Substitutions in a Minibinder Against a MarR-Family Transcriptional Regulator

Target, a DNA-binding transcriptional regulator of the MarR family from Dethiosulfovibrionaceae (the sequence may be one domain of it): MSDQILEEMTEQVVEFCERFYSWEGAVAKLGRLSPAQMRTIGVIGRNKNLRMKDIAEKMELTTGTVTVMVDRLQDMGLVERCRNDLDRRSYKIVLSEKGEAYFREHAEKQREKVKKIALKLTDEEQSFLVETLGKFSSML
Starting design, a minibinder of 89 residues: EKKDFAKMTKEDFVKAFEALAEKIEKKAEKEKDEEKKKVLKKKAKLTKEIAEYVKEKDYPKDHIMDAFLLAEDGKSAFGLQYLVGYFAN

The two are predicted to dock like this:
């Protein structure tokens, strides 16, 4: 692997991440949620039946930080605490009906964005991209 | 945190962000690992940028509160560049 290729890969990965994050922030603002609120809803929506510490782990934040964020989302009617059926001393965090609507709308916008990009790629490029992004994600 | 965000003014948040940025910068000066030091310096810079946006523009208070929590969180440098992009728009 040449140093030139490594430098180009590094630059493109960083640029892609920065552009995608900027787009996600803009989408959250249209829904009048903070980026943190939208990310929290995303984690809860994708990962059913999470406890507070599970959310904190997935978001790479302290449990204290996530608790404050979840409390605010609960006050907004977007999430709920439910008792865990297997451990009644613990709570799982779930999306409310309103929270599910935010989650699904945001997921649809992400899919639409990716679709617009994907339509400019060949089938072979799409297949290699899925495989390669999968490898990057698993190594992070 | 035990801060009463509901009572904080815009100016209170700006001062809190500036104090946090200075705290992070002092932590970076003590850090021996050059990679971690670079991350802390970037975190401090981004925290100062957010303070400037909060000073110059109007945002929902809970959005400012979320940004402060992310900047203060010891486990995360992630999200501050994202937040700078958000506040810039």
């Amino acid at each position: 692997m040449s140093d030139q290729i490594l430098e180009e890969m590094t630059e493109q990965v960083v640029e892609f991440c920065e552009r995608f994050y900027s787009w996600e922030g803009a989408v959250a603002k249209l829904g009048r949620l903070s980026p943190a609120q939208m990310r929290t809803i995303g984690v809860i929506g994708r990962n059913k039946n999470l406890r507070m510490k599970d959310i904190a782990e997935k978001m790479e934040l302290t449990t204290g930080t996530v608790t404050v964020m979840v409390d605010r989302l609960q006050d907004m009617g977007l999430v709920e605490r439910c008792r865990n059926d297997l451990d009644r001393r613990s709570y799982k965090i779930v999306l409310s009906e309103k929270g599910e609507a935010y989650f699904r709308e945001h997921a649809e916008k992400q899919r639409e964005k990716v679709k617009k990009i994907a339509l400019k790629l060949t089938d072979e490029e799409q297949s290699f991209l899925v495989e390669t992004l999968g490898k990057f994600s698993s190594m992070l | 945190e035990k801060k009463d965000f509901a009572k904080m003014t815009k100016e209170d948040f700006v001062k809190a962000f500036e104090a946090l940025a200075e705290k992070i910068e002092k932590k970076a000066e003590k850090e021996k690992d050059e990679e971690k030091k670079k991350v802390l310096k970037k975190k401090a810079k981004l925290t100062k940028e957010i303070a400037e946006y909060v000073k110059e523009k109007d945002y929902p208070k809970d959005h400012i509160m979320d940004a402060f929590l992310l900047a203060e969180d010891g486990k995360s440098a992630f999200g501050l560049q994202y937040l700078v992009g958000y506040f810039a728009n």

The target site combined two helical surfaces with the loops beside them. One part ran from E18 to K29, through the loop residues R32, L33 and S34, and on to P35, A36, Q37 and R39. The other was formed by M59, the loop residues E60, L61 and T62, and the helical residues T65, V68, M69 and R72. The surface was therefore mixed: greasy patches at L61, M69 and P35, small polar groups at S34, T62 and T65, and positive charge at K29 and R72.

The starting binder met this site mainly with its third and fourth helices. On helix 3, D62 hydrogen-bonded to target Q37, H63 lay against L33 and S34, D66 paired with R72, L70 covered L61 and M69, and D73 hydrogen-bonded to T62 and T65. On helix 4, F78 and Y82 both touched Y21, and Y86 lay against G25, K29 and P35. All structures here are models, and the effects on binding are computed estimates that no experiment has tested.

The first mutant carried I24Y, on helix 1 of the binder. I24 made no lasting contact with the target. Predicted affinity was lower, and the starting design remained the template. Y24 did not reach the target either. Elsewhere, F78 gained contact with C17 and Q81 a hydrogen bond to S22, while D62 lost its hydrogen bond to Q37. That loss may have contributed, but the contacts do not clearly explain the result.

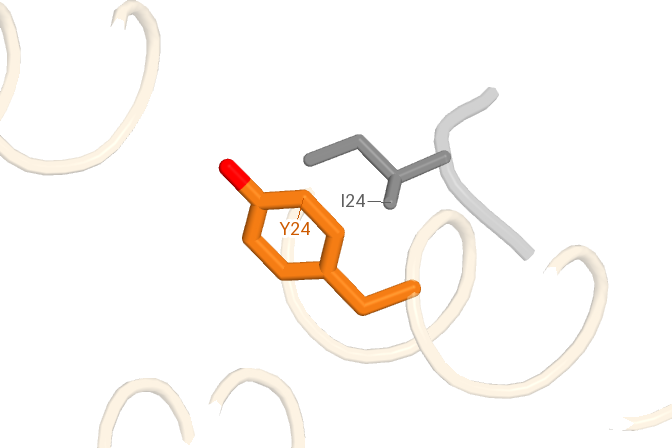
Close-up of I24Y, with the old side chain in gray and the new one in orange; target residues are drawn in blue in these views, but none is close enough to appear here. Each close-up shows one of several predicted models, with close polar atoms joined by dashes; the discussion ignores those that don't recur across predictions.

The next mutant carried Y86T, near the end of helix 4, where Y86 lay against target G25, K29 and P35. The substitution was predicted to be tolerated, with computed binding essentially unchanged, and the template was kept. T86 still touched G25 and P35 but no longer reached K29, as expected for a smaller side chain. H63 shifted from L33 and S34 to P35, and Y82 gained a hydrogen bond to E24, which may have offset part of the loss.

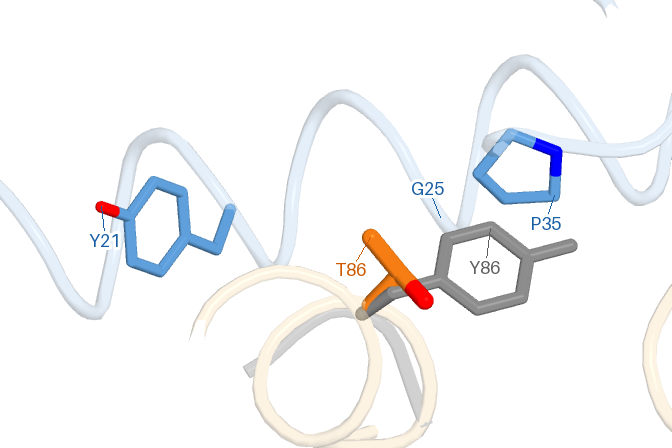
Close-up of Y86T, with the old binder laid onto the new pose and target residues Y21, G25 and P35 drawn.

In the M65L mutant, the substitution fell on helix 3, where M65 rested against target R72. It was expected to reduce affinity, so the template did not change. L65 still touched R72, but H63 lost its hydrogen bond to the backbone of S34, and D66 no longer packed against S34. Leucine is shorter than methionine and branched, and it may have supported the neighboring contacts less well.

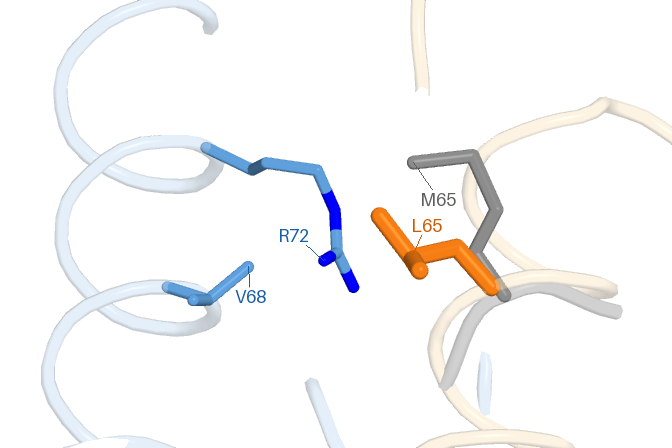
Close-up of M65L, with target residues V68 and R72 drawn.

D73E lengthened an acidic side chain at the end of helix 3. D73 packed against target L61 and T62, and hydrogen-bonded to the side chains of T62 and T65 and to the backbone of T62. Computed binding went up, and the D73E mutant became the template. E73 kept all of those contacts and also packed against T65. D62 now packed against Q37 and L69 against M69, although H63 and D66 each lost some contact around L33 and S34. The likely benefit was added reach with the negative charge retained.

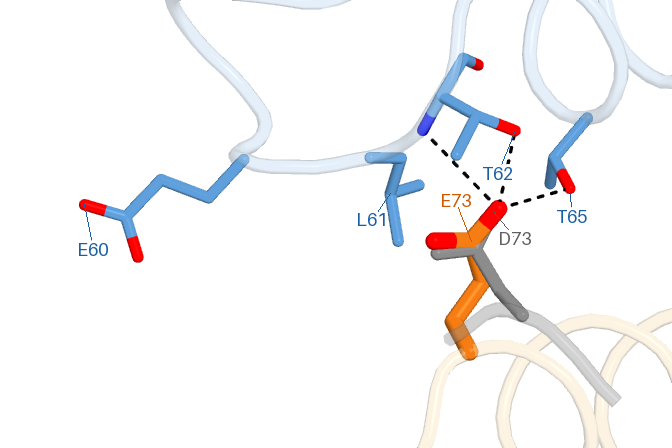
Close-up of D73E, with target residues E60, L61, T62 and T65 drawn.

The same position was then changed by E73Q, which kept the approximate size of the side chain but removed its charge. In the template, E73 packed against target L61, T62 and T65 and hydrogen-bonded to both threonines. The substitution was predicted to be severely damaging, and the template stood. Q73 kept its packing, its hydrogen bond to T65 and the one to the backbone of T62, but lost the bond to the T62 side chain. The missing charge is the probable cause, since size and packing were nearly preserved.

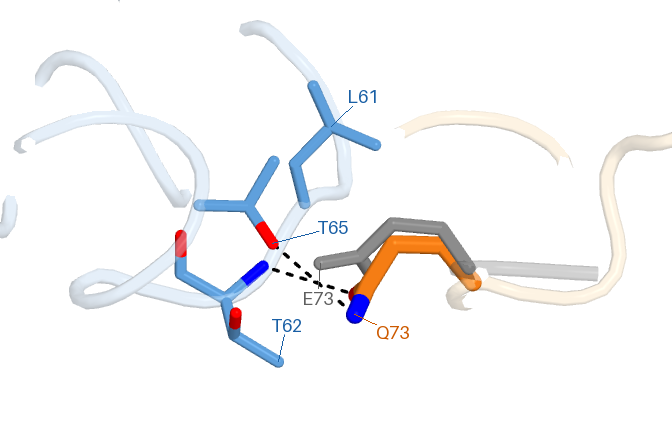
Close-up of E73Q, with target residues L61, T62 and T65 drawn.

F78L replaced an aromatic residue at the start of helix 4, where F78 packed against target Y21. The substitution was predicted to be advantageous, and the F78L mutant became the new template. L78 still packed against Y21, and L70 regained contact with L61. A plausible inference is that the smaller, still greasy side chain suited the space beside Y21 better than the phenyl ring did.

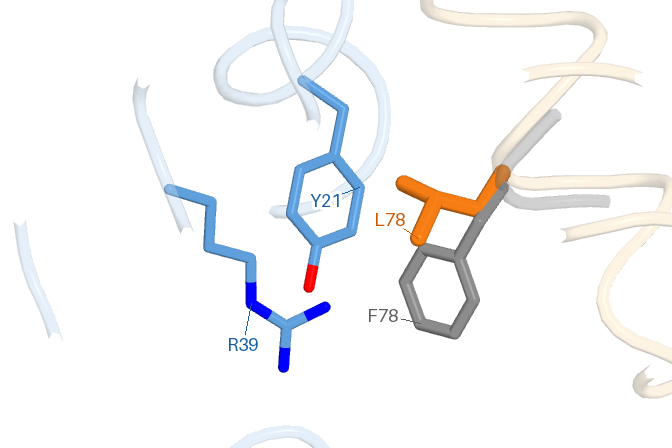
Close-up of F78L, with target residues Y21 and R39 drawn.

I24Y was then tested again, now in the updated template, where I24 still had no lasting target contact. This time computed binding was about level with the template, which was retained. Y24 again made no lasting contact, and no other contact changed. A neutral result is reasonable for a side chain that does not meet the target, though the contacts do not show why the same substitution had scored lower in the starting design.

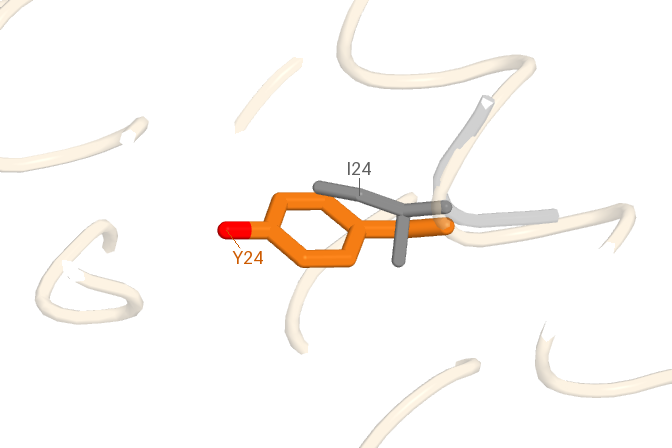
Close-up of I24Y in the updated template, with no target residue close enough to be drawn.

The K61N/D62Y mutant changed two neighbors on helix 3. K61 had no lasting target contact, whereas D62 hydrogen-bonded to Q37, packed against Q37 and R72, and formed a salt bridge with R72. Predicted affinity was far lower, and the template was unchanged. The modelled complex was too uncertain for new contacts to be read. Tyrosine is much bulkier than aspartate, which may have disturbed the fit, but the two substitutions were not separated.

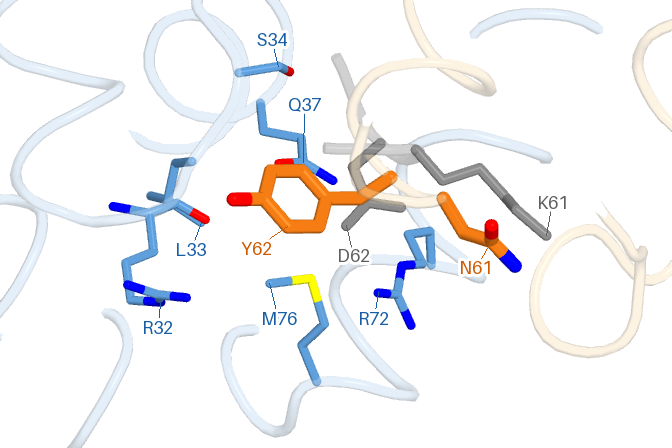
Close-up of K61N/D62Y, with target residues R32, L33, S34, Q37, R72 and M76 drawn.

The H63V/E73A mutant combined a change in the middle of helix 3 with one at its end. H63 packed against target S34, while E73 packed against L61, T62 and T65 and hydrogen-bonded to both threonines. Together the substitutions were expected to reduce affinity greatly, and the template was kept. V63 still touched S34, but A73 only grazed L61 and T65 and made no hydrogen bonds. L70, Y82 and Y86 picked up contacts with M69, A36 and P35 respectively, while the backbone hydrogen bond between binder G85 and target A26 disappeared. Losing the charged side chain at 73 probably mattered, although this mutant alone cannot apportion the effect.

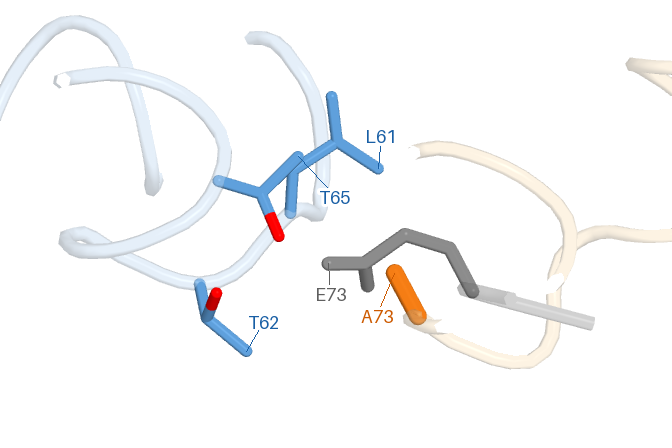
Close-up of E73A from the H63V/E73A mutant, with target residues L61, T62 and T65 drawn.

D62P placed proline at position 62 on helix 3, replacing the aspartate that bonded to target Q37 and R72. It was predicted to be highly damaging, and the template remained in place. No reliable binding arrangement emerged from the model. Proline commonly disrupts helices, which is a likely reason at this position.

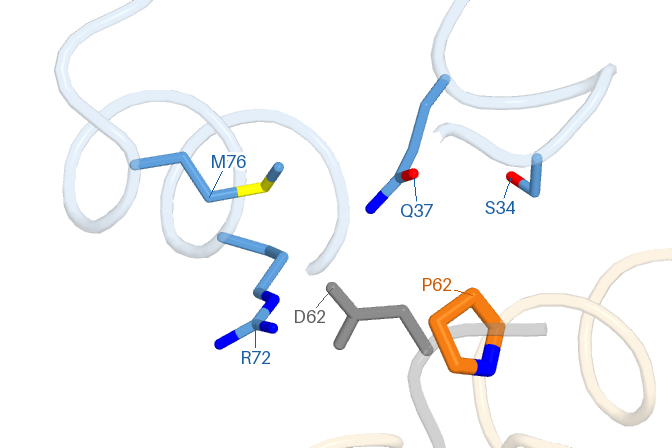
Close-up of D62P, with target residues S34, Q37, R72 and M76 drawn.

The D62H/K75Q mutant altered helix 3 and the loop that follows it. D62 held the contacts with Q37 and R72 already described, and K75 packed against target E60 and L61 and formed a salt bridge with E60. Predicted affinity was higher, and the D62H/K75Q mutant became the template. H62 turned to R32, L33 and S34, packing against the latter two and hydrogen-bonding to the backbone of R32. Q75 hydrogen-bonded to the backbone of M59 and E60. D66 took up the salt bridge with R72, and Y82 reached A36, while F5 and L69 lost contact with V68. Perhaps the gain arose because polar contacts replaced the lost charge pairs, but the two substitutions were not tested apart.

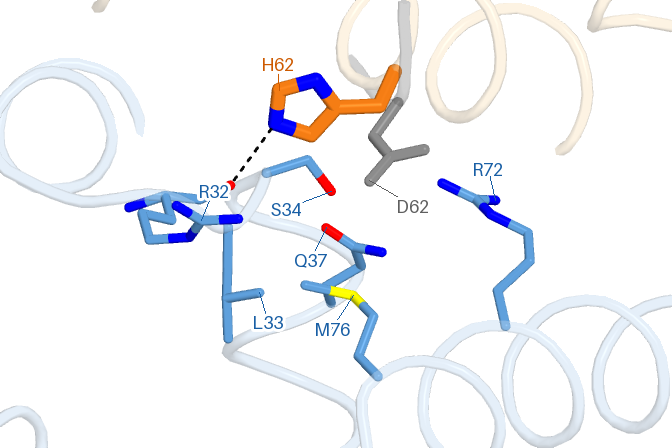
Close-up of D62H from the D62H/K75Q mutant, with target residues R32, L33, S34, Q37, R72 and M76 drawn.

L70W enlarged a greasy side chain on helix 3, where L70 packed against target L61. Computed binding went down sharply, so the template was not replaced. The position of W70 could not be modelled with confidence. Tryptophan's far greater bulk was probably hard to accommodate.

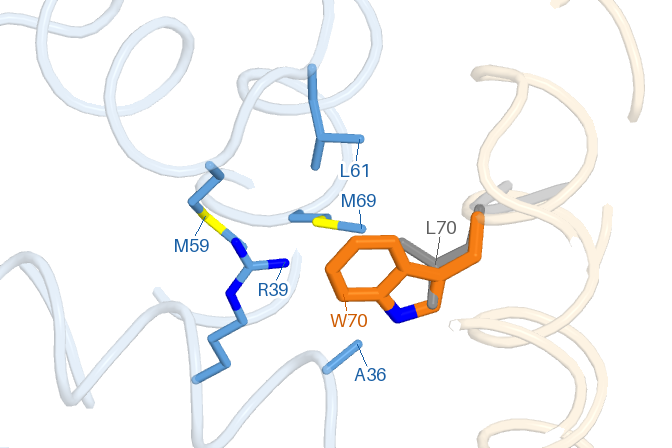
Close-up of L70W, with the variant laid onto the earlier design's pose and target residues A36, R39, M59, L61 and M69 drawn.

The Y82N/V84F mutant changed two residues on helix 4. Y82 packed against target Y21, P35 and A36, while V84 only brushed S22. The pair was predicted to be very damaging, and the template was retained. N82 still packed against P35, its side chain hydrogen-bonded to the backbone of A36, and its own backbone bonded to Y21. F84 found no lasting contact, and Q81 moved away from E18. The loss of the aromatic ring at 82 is a plausible cause, but the contribution of V84F is unknown.

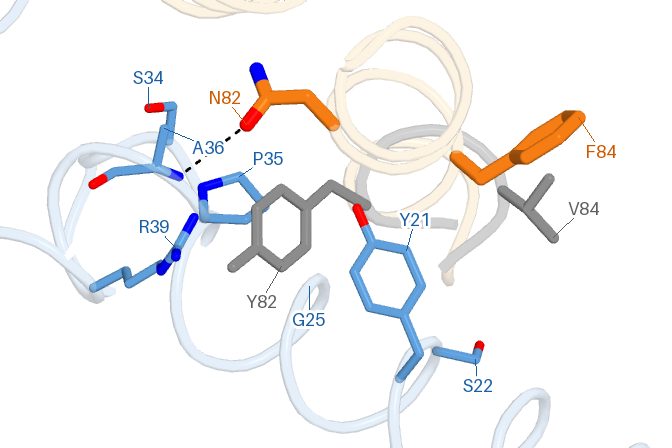
Close-up of Y82N/V84F, with target residues Y21, S22, G25, S34, P35, A36 and R39 drawn.

H63N shortened the side chain that packed against target S34 from helix 3. Predicted affinity was much lower, and the template was kept. The model gave no dependable placement for N63. Asparagine is polar but lacks histidine's ring, so it probably offered too little surface here.

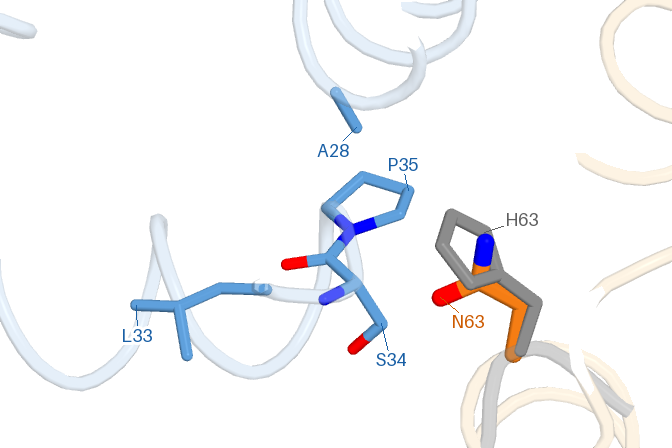
Close-up of H63N, with the variant laid onto the earlier design's pose and target residues A28, L33, S34 and P35 drawn.

L78F restored the phenylalanine of the starting design at the beginning of helix 4, where L78 packed against target Y21. It was expected to reduce affinity strongly, and the template kept its leucine. No trustworthy contacts could be assigned to F78. The larger aromatic side chain seems to have fitted this space less well.

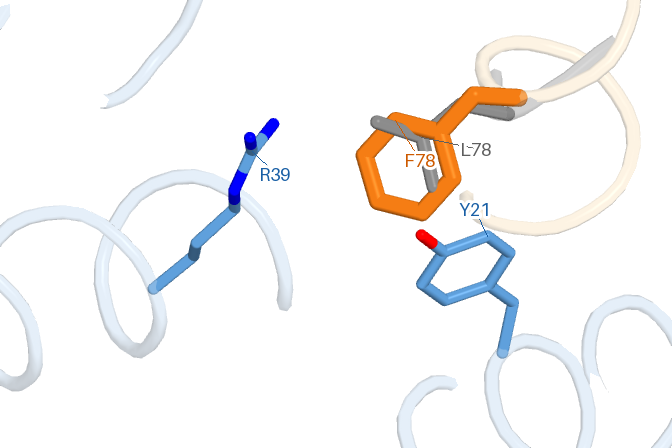
Close-up of L78F, with the variant laid onto the earlier design's pose and target residues Y21 and R39 drawn.

Y86I exchanged an aromatic residue for an aliphatic one near the end of helix 4. In the template, Y86 packed against target K29. The substitution was predicted to be severely damaging, and the template was unchanged. The model did not settle on a clear position for I86. Isoleucine lacks both the ring and the hydroxyl group of tyrosine, which may explain the loss beside a lysine.

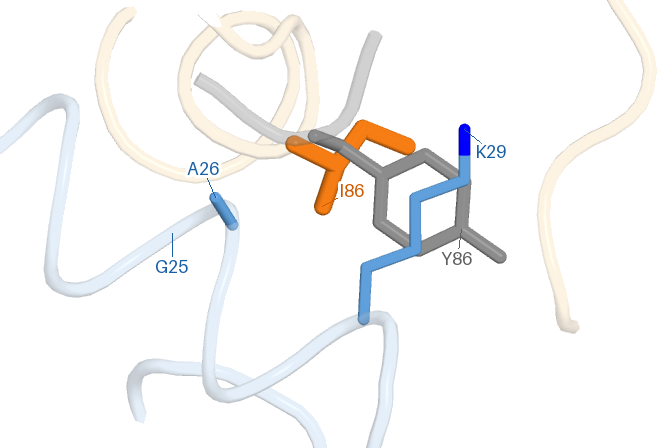
Close-up of Y86I, with target residues G25, A26 and K29 drawn.

L70F tried a smaller aromatic residue than tryptophan at position 70, where L70 lay against target L61. Computed binding again dropped steeply, and the template was not altered. F70 actually touched more of the target, reaching A36 and M69 as well as L61, but H62 lost L33 and L69 lost M69. The larger ring probably gained its own contacts at its neighbors' expense.

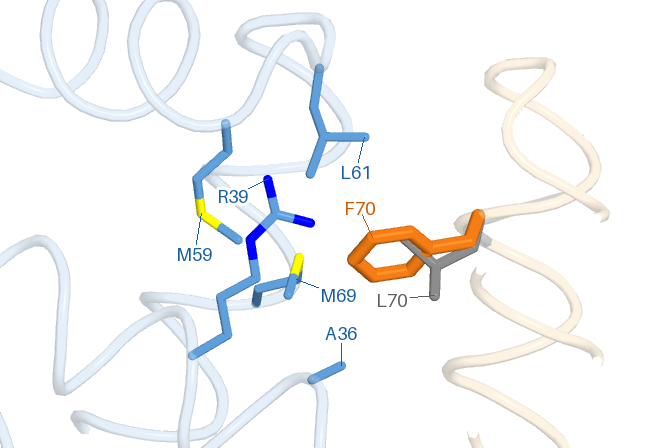
Close-up of L70F, with target residues A36, R39, M59, L61 and M69 drawn.

E73L put a greasy side chain at the end of helix 3 in place of the glutamate that bonded to target T62 and T65. It was predicted to be extremely damaging, and the template was left as it was. The modelled pose was too uncertain to define contacts for L73. Leucine has neither the charge nor the hydrogen-bonding groups of glutamate, the likely reason for the loss.

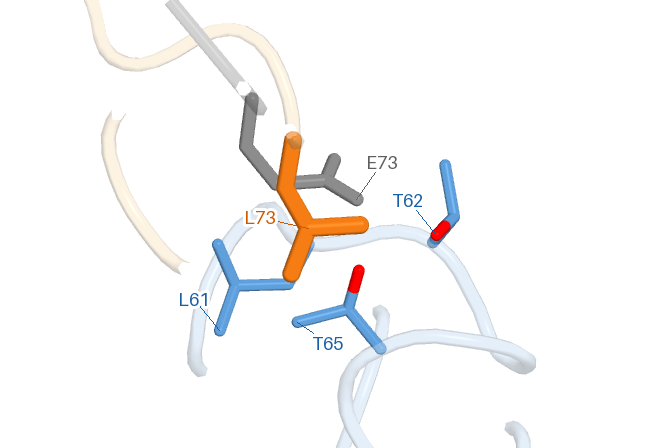
Close-up of E73L, with the variant laid onto the earlier design's pose and target residues L61, T62 and T65 drawn.

The overall best design was thus the D62H/K75Q mutant, which also carried D73E and F78L. Its predicted affinity was far higher than that of the starting design, and its modelled interface was confident.

Final design: EKKDFAKMTKEDFVKAFEALAEKIEKKAEKEKDEEKKKVLKKKAKLTKEIAEYVKEKDYPKHHIMDAFLLAEEGQSALGLQYLVGYFAN

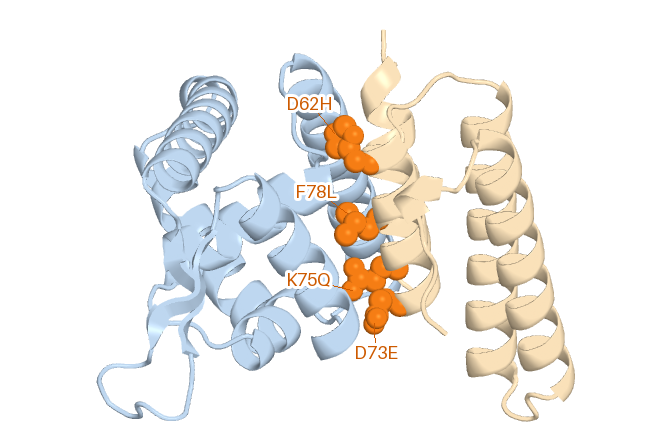
The whole final complex, with the target in pale blue, the binder in pale orange, and the side chains that differ from the start shown as orange spheres.

Taken together, the predictions favor a binder whose third helix carries most of the polar contacts and whose fourth helix supplies a compact, partly aromatic surface. Position 73 needs a long, negatively charged side chain to meet target T62 and T65. Glutamate was favored over aspartate, and neither glutamine nor leucine could replace it; alanine also failed, though alongside H63V. Position 63 favors histidine against S34, since asparagine was strongly disfavored and valine failed in company with E73A. At 62, histidine did well together with K75Q, while proline is best avoided; tyrosine looks unsuitable too, although it was tested only with K61N. D66 was never varied, but its contacts with S34 and R72 suggest keeping it acidic.

For the greasy contacts, position 70 wants leucine against L61, not a larger aromatic residue, and position 78 favors leucine over phenylalanine beside Y21, a preference seen in both directions. Methionine was favored over leucine at 65, next to R72. Tyrosine at 82 appears valuable against Y21, P35 and A36, with the caution that its replacement came with V84F. Tyrosine at 86 is the safer choice near K29: threonine was tolerated in the starting design, but isoleucine was strongly disfavored in the later one. Position 24 lies away from the interface, and tyrosine there offered no predicted gain. On this target, extra bulk or extra contacts at one residue should not be taken as an improvement if neighboring contacts are lost.